# Editing a minibinder against the ferric uptake regulation protein

The target is the bacterial ferric uptake regulation protein: MQEHNPMRITTQRQIILEELLKVTSHPTANEVYDMVRKRLPRIGLGTVYRNLELMSETGMILKLEVGGTQKRFDATVTPHYHVRCMECGKVNDIKIPIQHDINELAAKACHYQILGHHIEFTGLCSDCGKSSQQKTSIN

The starting design is a 64-residue minibinder: QSKRKILKIEKWELDEEDENGKPKLTLYVIEVDENDPDAKKIKESAKEDSEEMKKIYEEYLKNQ

The predicted pose of the binder on its target:
């Protein structure tokens, strides 16, 4: 029965998951590190980064890397949509229902059995949108 | 023309005991976009962690 003991989630991964579950900001590895080191003062950023990669590979969390150079992480693994600001790179949830009609359209347009889809919207957050409106008056 | 570069950062970790109950020093590679604003911090942290793990492992070997 020793072989069938549940694999322990390491204390490090458990704490990382708990901190990710507290936020909807989709933090970077460095932001997760800042939250986690309050509880694990000796933990290094490199270790946080490696744990986040491992947790995403195993499906415990989502890794968001479309459209940016810096990875962001989300403990909510159920399907939902995101938007990325093209100026500052901030990523937020979009609170609309999953649009399953897109799956049916795709199924009619190809010979695949469609199992799902992923969407990341792009745009300008409110802060960056205000700056964009003002730029022509400065020229 | 510069190409997008991925930094391959070495990180030594002291893993769980092997089949004989002995700790194992293992090398992992972390891949980080060079343009990630935190790339330097990740690299320096991995280096510091690696040095500490190697030191712990060396102390283990001396006490065998």
């Amino acid at each position: 029965m020793q072989e069938h003991n549940p694999m322990r989630i390491t204390t490090q991964r458990q704490i990382i998951l708990e901190e990710l579950l507290k936020v909807t900001s989709h933090p970077t590895a460095n932001e997760v590190y800042d939250m986690v080191r309050k509880r694990l003062p000796r933990i290094g950023l490199g270790t946080v980064y490696r744990n986040l990669e491992l947790m995403s590979e195993t499906g415990m969390i989502l890794k968001l890397e479309v459209g940016g150079t810096q990875k962001r992480f989300d403990a909510t693994v159920t399907p939902h949509y995101h938007v990325r600001c093209m100026e500052c790179g901030k990523v937020n949830d979009i609170k609309i229902p999953i649009q399953h009609d897109i799956n049916e359209l795709a199924a009619k347009a190809c010979h695949y059995q469609i199992l799902g889809h992923h969407i990341e919207f792009t745009g300008l957050c409110s802060d960056c949108g205000k700056s964009s409106q003002q730029k022509t008056s400065i020229n | 023309q510069s190409k997008r570069k991925i930094l391959k950062i070495e990180k030594w970790e002291l893993d769980e005991e092997d089949e004989n109950g002995k700790p194992k020093l293992t090398l992992y590679v972390i891949e980080v976009d060079e343009n990630d604003p935190d790339a330097k911090k990740i690299k320096e942290s991995a280096k510091e962690d690696s040095e500490e793990m190697k030191k712990i492992y060396e102390e283990y070997l001396k006490n065998q």

The site centres on a target helix that begins after G44 and carries L45, G46, T47, Y49 and R50. From the binder's first two strands, K11 meets target G46 and T47, E13 and Y28 engage target R50, and I30, E31 and V32 gather around target Y49. Binder residues from D33 to D38 reach target T69, Q70 and N30. The binder's first helix sets I42, S45 and D49 along the start of the target helix.

All structures and outcomes here are computed, and none comes from a binding measurement.

## 1. N35L and D38L

Together, N35L and D38L are expected to hurt. Binder N35 originally rests against target T69, while binder D38 touches target N30 and hydrogen-bonds to target Q70. Leucine cannot make that bond, which may matter, but the variant has no reliable placement and either edit could be responsible.

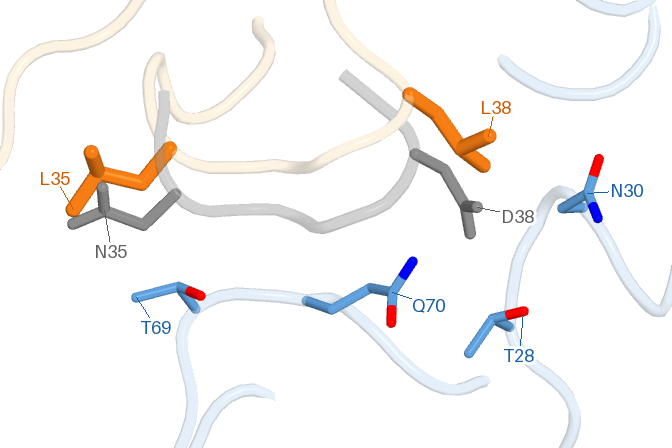
D38L and N35L near target T28, N30, T69 and Q70, with old side chains gray, new ones orange and target residues blue. Here and below, any dashes link polar atoms that lie close in one sampled model; the description keeps to bonds found in a majority of the models.

## 2. V32I and D38S

Predicted binding is about the same with V32I and D38S, and neither is kept. Isoleucine enlarges a side chain lying against target Y49, and serine shortens the one reaching target N30 and Q70. The pose is uncertain, so the contacts cannot tell us whether both edits are harmless or offset each other.

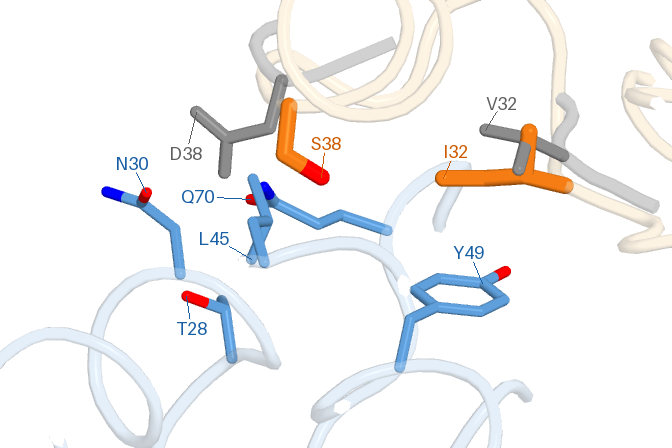
D38S and V32I laid onto the earlier pose, near target N30, Y49 and Q70.

## 3. K11N and I42S

The variant with K11N and I42S is predicted to bind more weakly. In the starting design, binder K11 hydrogen-bonds to target T47, and binder I42 covers target L45 and Y49. No dependable pose emerges. Serine plausibly leaves that hydrophobic patch poorly covered, though asparagine's shorter reach may also contribute.

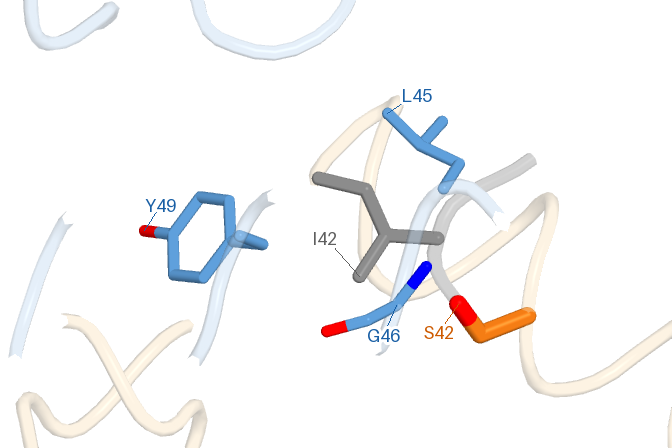
I42S superimposed on the earlier pose, with target L45, G46 and Y49.

## 4. K41M

K41M alone leaves expected affinity essentially unchanged and is not carried forward. The binder's lysine only grazes target N30 and L45, whereas methionine settles against that leucine. The added hydrophobic contact apparently buys little here.

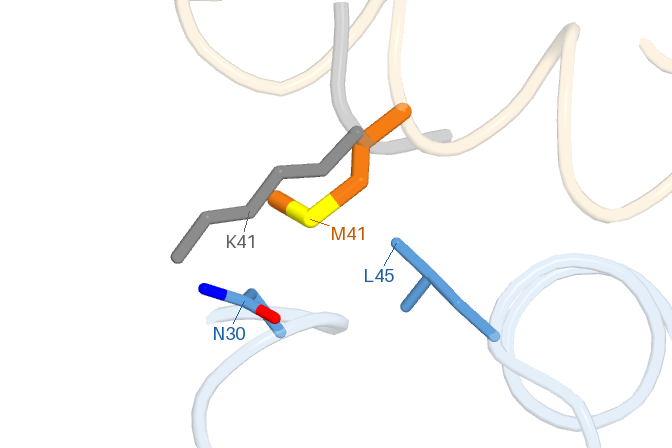
K41M beside target N30 and L45.

## 5. E13Y and N35H

With E13Y and N35H, the design is less likely to bind, by the model. Tyrosine removes the charge behind binder E13's salt bridge to target R50, and histidine alters a loop residue touching target T69. The salt bridge is a natural suspect, but the edits are not separated and the new geometry is unresolved.

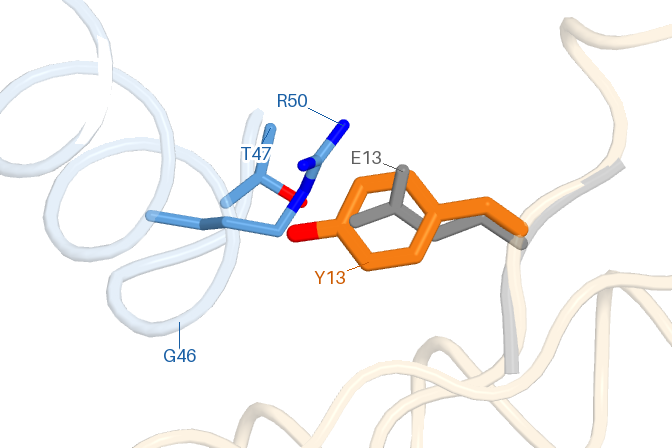
E13Y overlaid on the earlier pose, near target G46, T47 and R50.

## 6. D49R

D49R is expected to reduce affinity. Binder D49 hydrogen-bonds to target T47, in the first turn of the target helix, and the arginine variant cannot be placed with confidence. A helix's amino end carries partial positive charge and exposed NH groups, so a long cation is probably a poor partner.

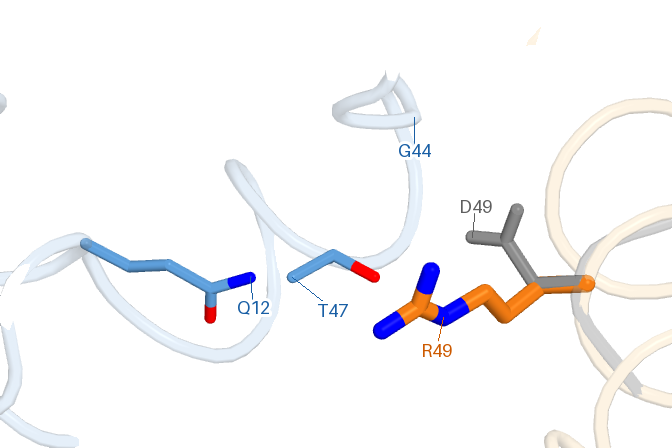
D49R laid onto the earlier pose, with target Q12, G44 and T47.

## 7. R4L and D36N

Weaker binding is predicted for R4L with D36N. Binder R4 has no persistent target contact in the starting design, while binder D36 lies against target Q70 and hydrogen-bonds to it. Neutral asparagine may be a weaker acceptor there, although without a trustworthy pose an indirect effect of R4L remains possible.

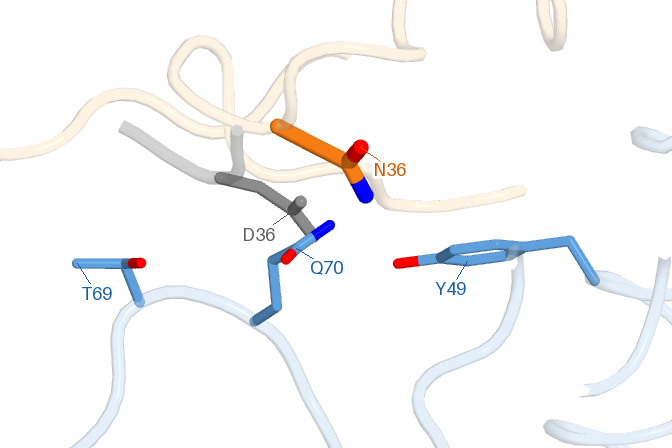
D36N near target Y49, T69 and Q70.

## 8. E31T and I42Y

Combining E31T and I42Y is expected to hurt. Binder E31 bonds to target Y49 through its backbone, which threonine could in principle still do. Tyrosine may be too bulky for the space binder I42 fills against target L45 and Y49, but the model offers no firm arrangement to confirm this.

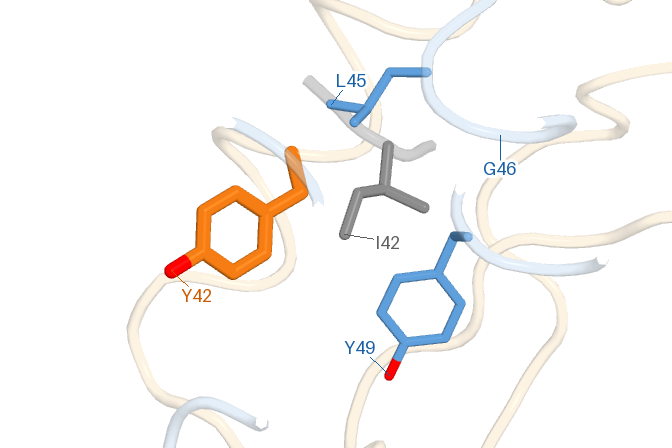
I42Y superimposed on the earlier pose, beside target L45, G46 and Y49.

## 9. E31N and D38A

E31N and D38A make binding less likely, by the model, so the starting design remains the best design so far. Alanine gives up the side-chain hydrogen bond to target Q70. Asparagine, a poor strand former, might disturb the backbone bond to target Y49. Both explanations are tentative because the variant's position is uncertain.

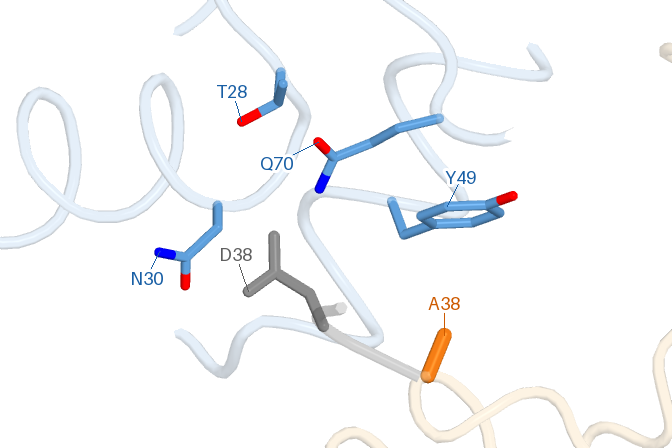
D38A overlaid on the earlier pose, with target T28, N30, Y49 and Q70.

## 10. D49E

D49E is predicted to bind far more tightly and becomes the best design so far. Aspartate hydrogen-bonds only to target T47. Glutamate keeps that bond, fits against target G44 and G46, and adds hydrogen bonds to the backbone of target G46 and T47. One extra methylene appears to let the carboxylate cap the helix, accepting bonds from NH groups that lack partners within it. That reading also fits arginine's poor showing here.

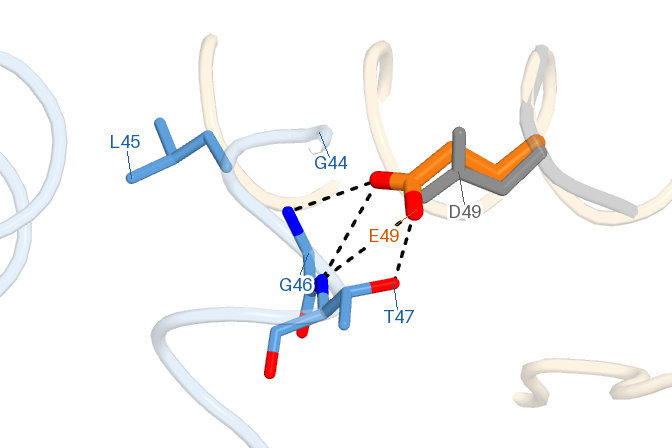
D49E with target G44, L45, G46 and T47.

## 11. E13Y and Y28Q

On this new background, E13Y and Y28Q are expected to reduce affinity sharply. Both original binder residues hold target R50, the glutamate through a salt bridge and the tyrosine by lying against it. The variant has no convincing pose, perhaps because the arginine loses both partners at once.

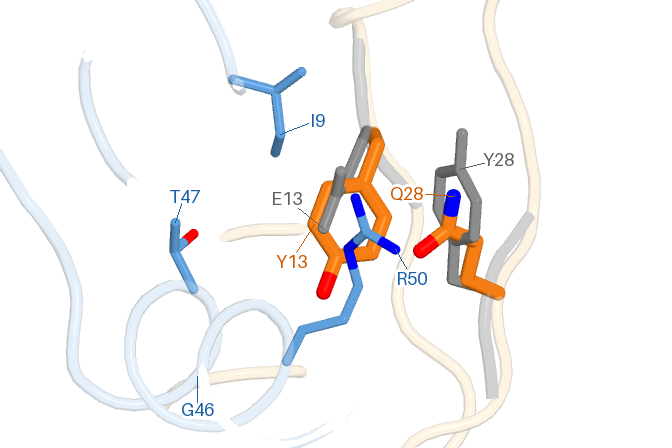
E13Y and Y28Q laid onto the earlier pose, near target I9, G46, T47 and R50.

## 12. R4K and E49Q

Much weaker binding is predicted for R4K with E49Q. In the best design so far, binder R4 hydrogen-bonds to the backbone of target G68, and binder E49 caps the target helix. Glutamine has glutamate's reach but lacks its charge and replaces an acceptor oxygen with a donor. This suggests the cap needs a carboxylate, though the pose is unresolved and R4K may share the cost.

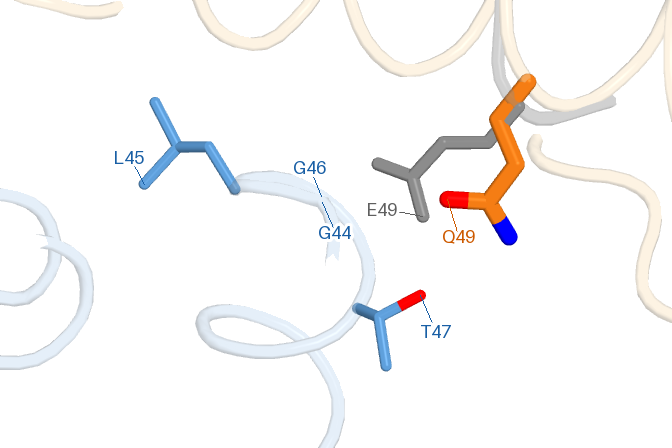
E49Q superimposed on the earlier pose, with target G44 through T47.

## 13. E13A and E49W

E13A and E49W are expected to hurt badly. Alanine cannot form the salt bridge to target R50, and tryptophan cannot accept the capping bonds from target G46 and T47. The model finds no reliable placement, and the two losses cannot be weighed separately.

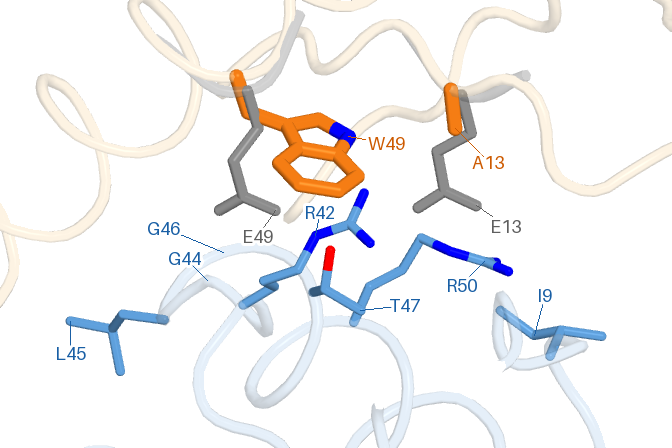
E49W and E13A overlaid on the earlier pose, near target G44 through T47 and R50.

## 14. I30L and D33N

I30L with D33N is expected to enhance affinity, and both join E49 in the best design so far. Leucine keeps isoleucine's contact with target Y49 and also reaches target R50, perhaps because it branches farther from the backbone. Asparagine stays against target T69 and gains a hydrogen bond to the backbone of target G68, plausibly using the amide donor that aspartate lacks. Either gain could account for the result.

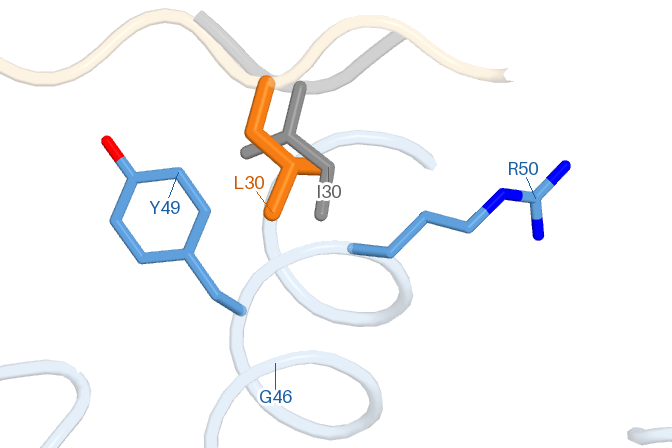
I30L beside target G46, Y49 and R50.

## 15. R4E and K11R

The variant carrying R4E and K11R is predicted to bind more weakly. Binder position 4 loses its contact with target G68. Binder R11 still hydrogen-bonds to target T47, but no longer fits snugly against target G46 and T47, and it brings positive charge close to target R50. Elsewhere, binder E49 gains packing against target T47 while binder E13 loses packing against target R50. Charge repulsion is a reasonable explanation, though it is not isolated.

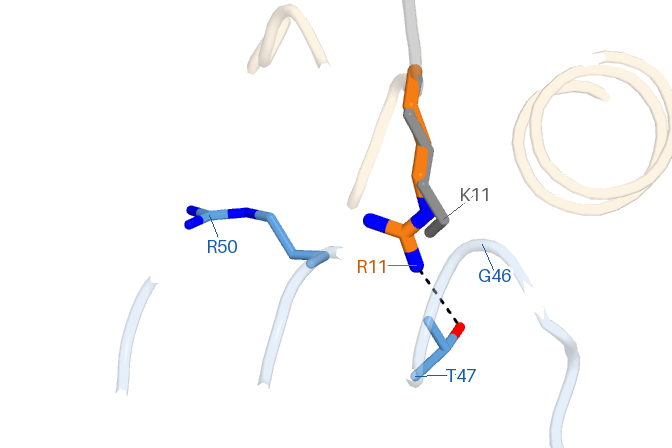
K11R near target G46, T47 and R50.

## 16. D36P and I42L

With D36P and I42L, binding is far less likely, by the model. Proline removes the side chain that bonds to target Q70 and constrains the binder's loop. Leucine reshapes the side chain facing target L45 and Y49 but keeps it hydrophobic. With no dependable pose, this variant alone cannot assign the loss.

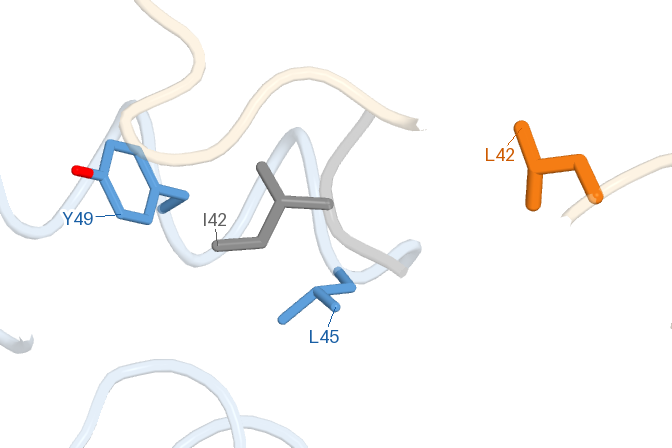
I42L laid onto the earlier pose, with target L45 and Y49.

## 17. K11L and I42L

Tighter binding is predicted for K11L with I42L, and both edits are kept. Binder L11 gives up the hydrogen bond to target T47 and lies against target G46 and R50, while binder L42 still covers target L45 and Y49. A neutral side chain may suit the neighbourhood of target R50 better than a cation, provided it packs well, as the earlier asparagine may not have.

The surroundings adjust too. Binder L30 reaches target G46, and binder K41 bonds to target N30 and meets target L45. Binder V32 leaves target Y49, and binder S45 loses its packing against target L45 and its bond to the target G46 backbone. Neither edit can take sole credit, but the presence of L42 here points to D36P as the likelier problem in the previous variant.

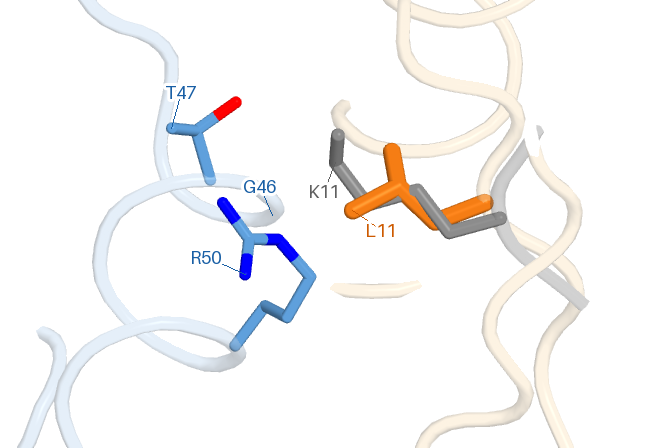
K11L beside target G46, T47 and R50.

## The final design and what the target wants

The best design overall carries K11L, I30L, D33N, I42L and D49E: QSKRKILKIELWELDEEDENGKPKLTLYVLEVNENDPDAKKLKESAKEESEEMKKIYEEYLKNQ

Its interface is modelled with confidence, and it is predicted to bind far more tightly than the starting design.

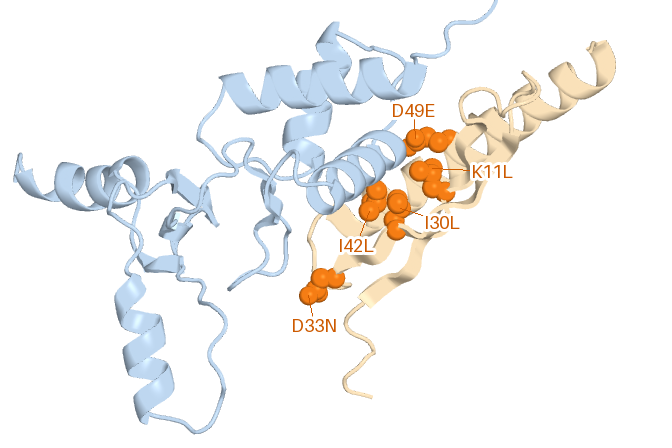
The final complex, with the target pale blue, the binder pale orange and side chains that differ from the start as orange spheres.

Most clearly, the predictions favor glutamate at binder position 49, where it reaches the backbone at the start of the target helix. This is the only gain traced to a single edit. Aspartate seems too short, arginine is disfavored, and glutamine and tryptophan both occur in pairs with large predicted losses.

Around target R50, the favored binder offers an acid at 13, an aromatic ring at 28, and leucines at 11 and 30. Against target L45 and Y49, it places a medium aliphatic side chain at 42. Along target T69 and Q70, it uses polar residues, with asparagine at 33 and aspartates at 36 and 38, although serine at 38 is tolerated in one pairing.

These latter preferences rest on paired edits and are less certain. With that caveat, the predictions favor a binder that avoids positive charge beside target R50, keeps the salt bridge to it, has neither serine nor tyrosine at binder position 42, and leaves proline out of binder position 36.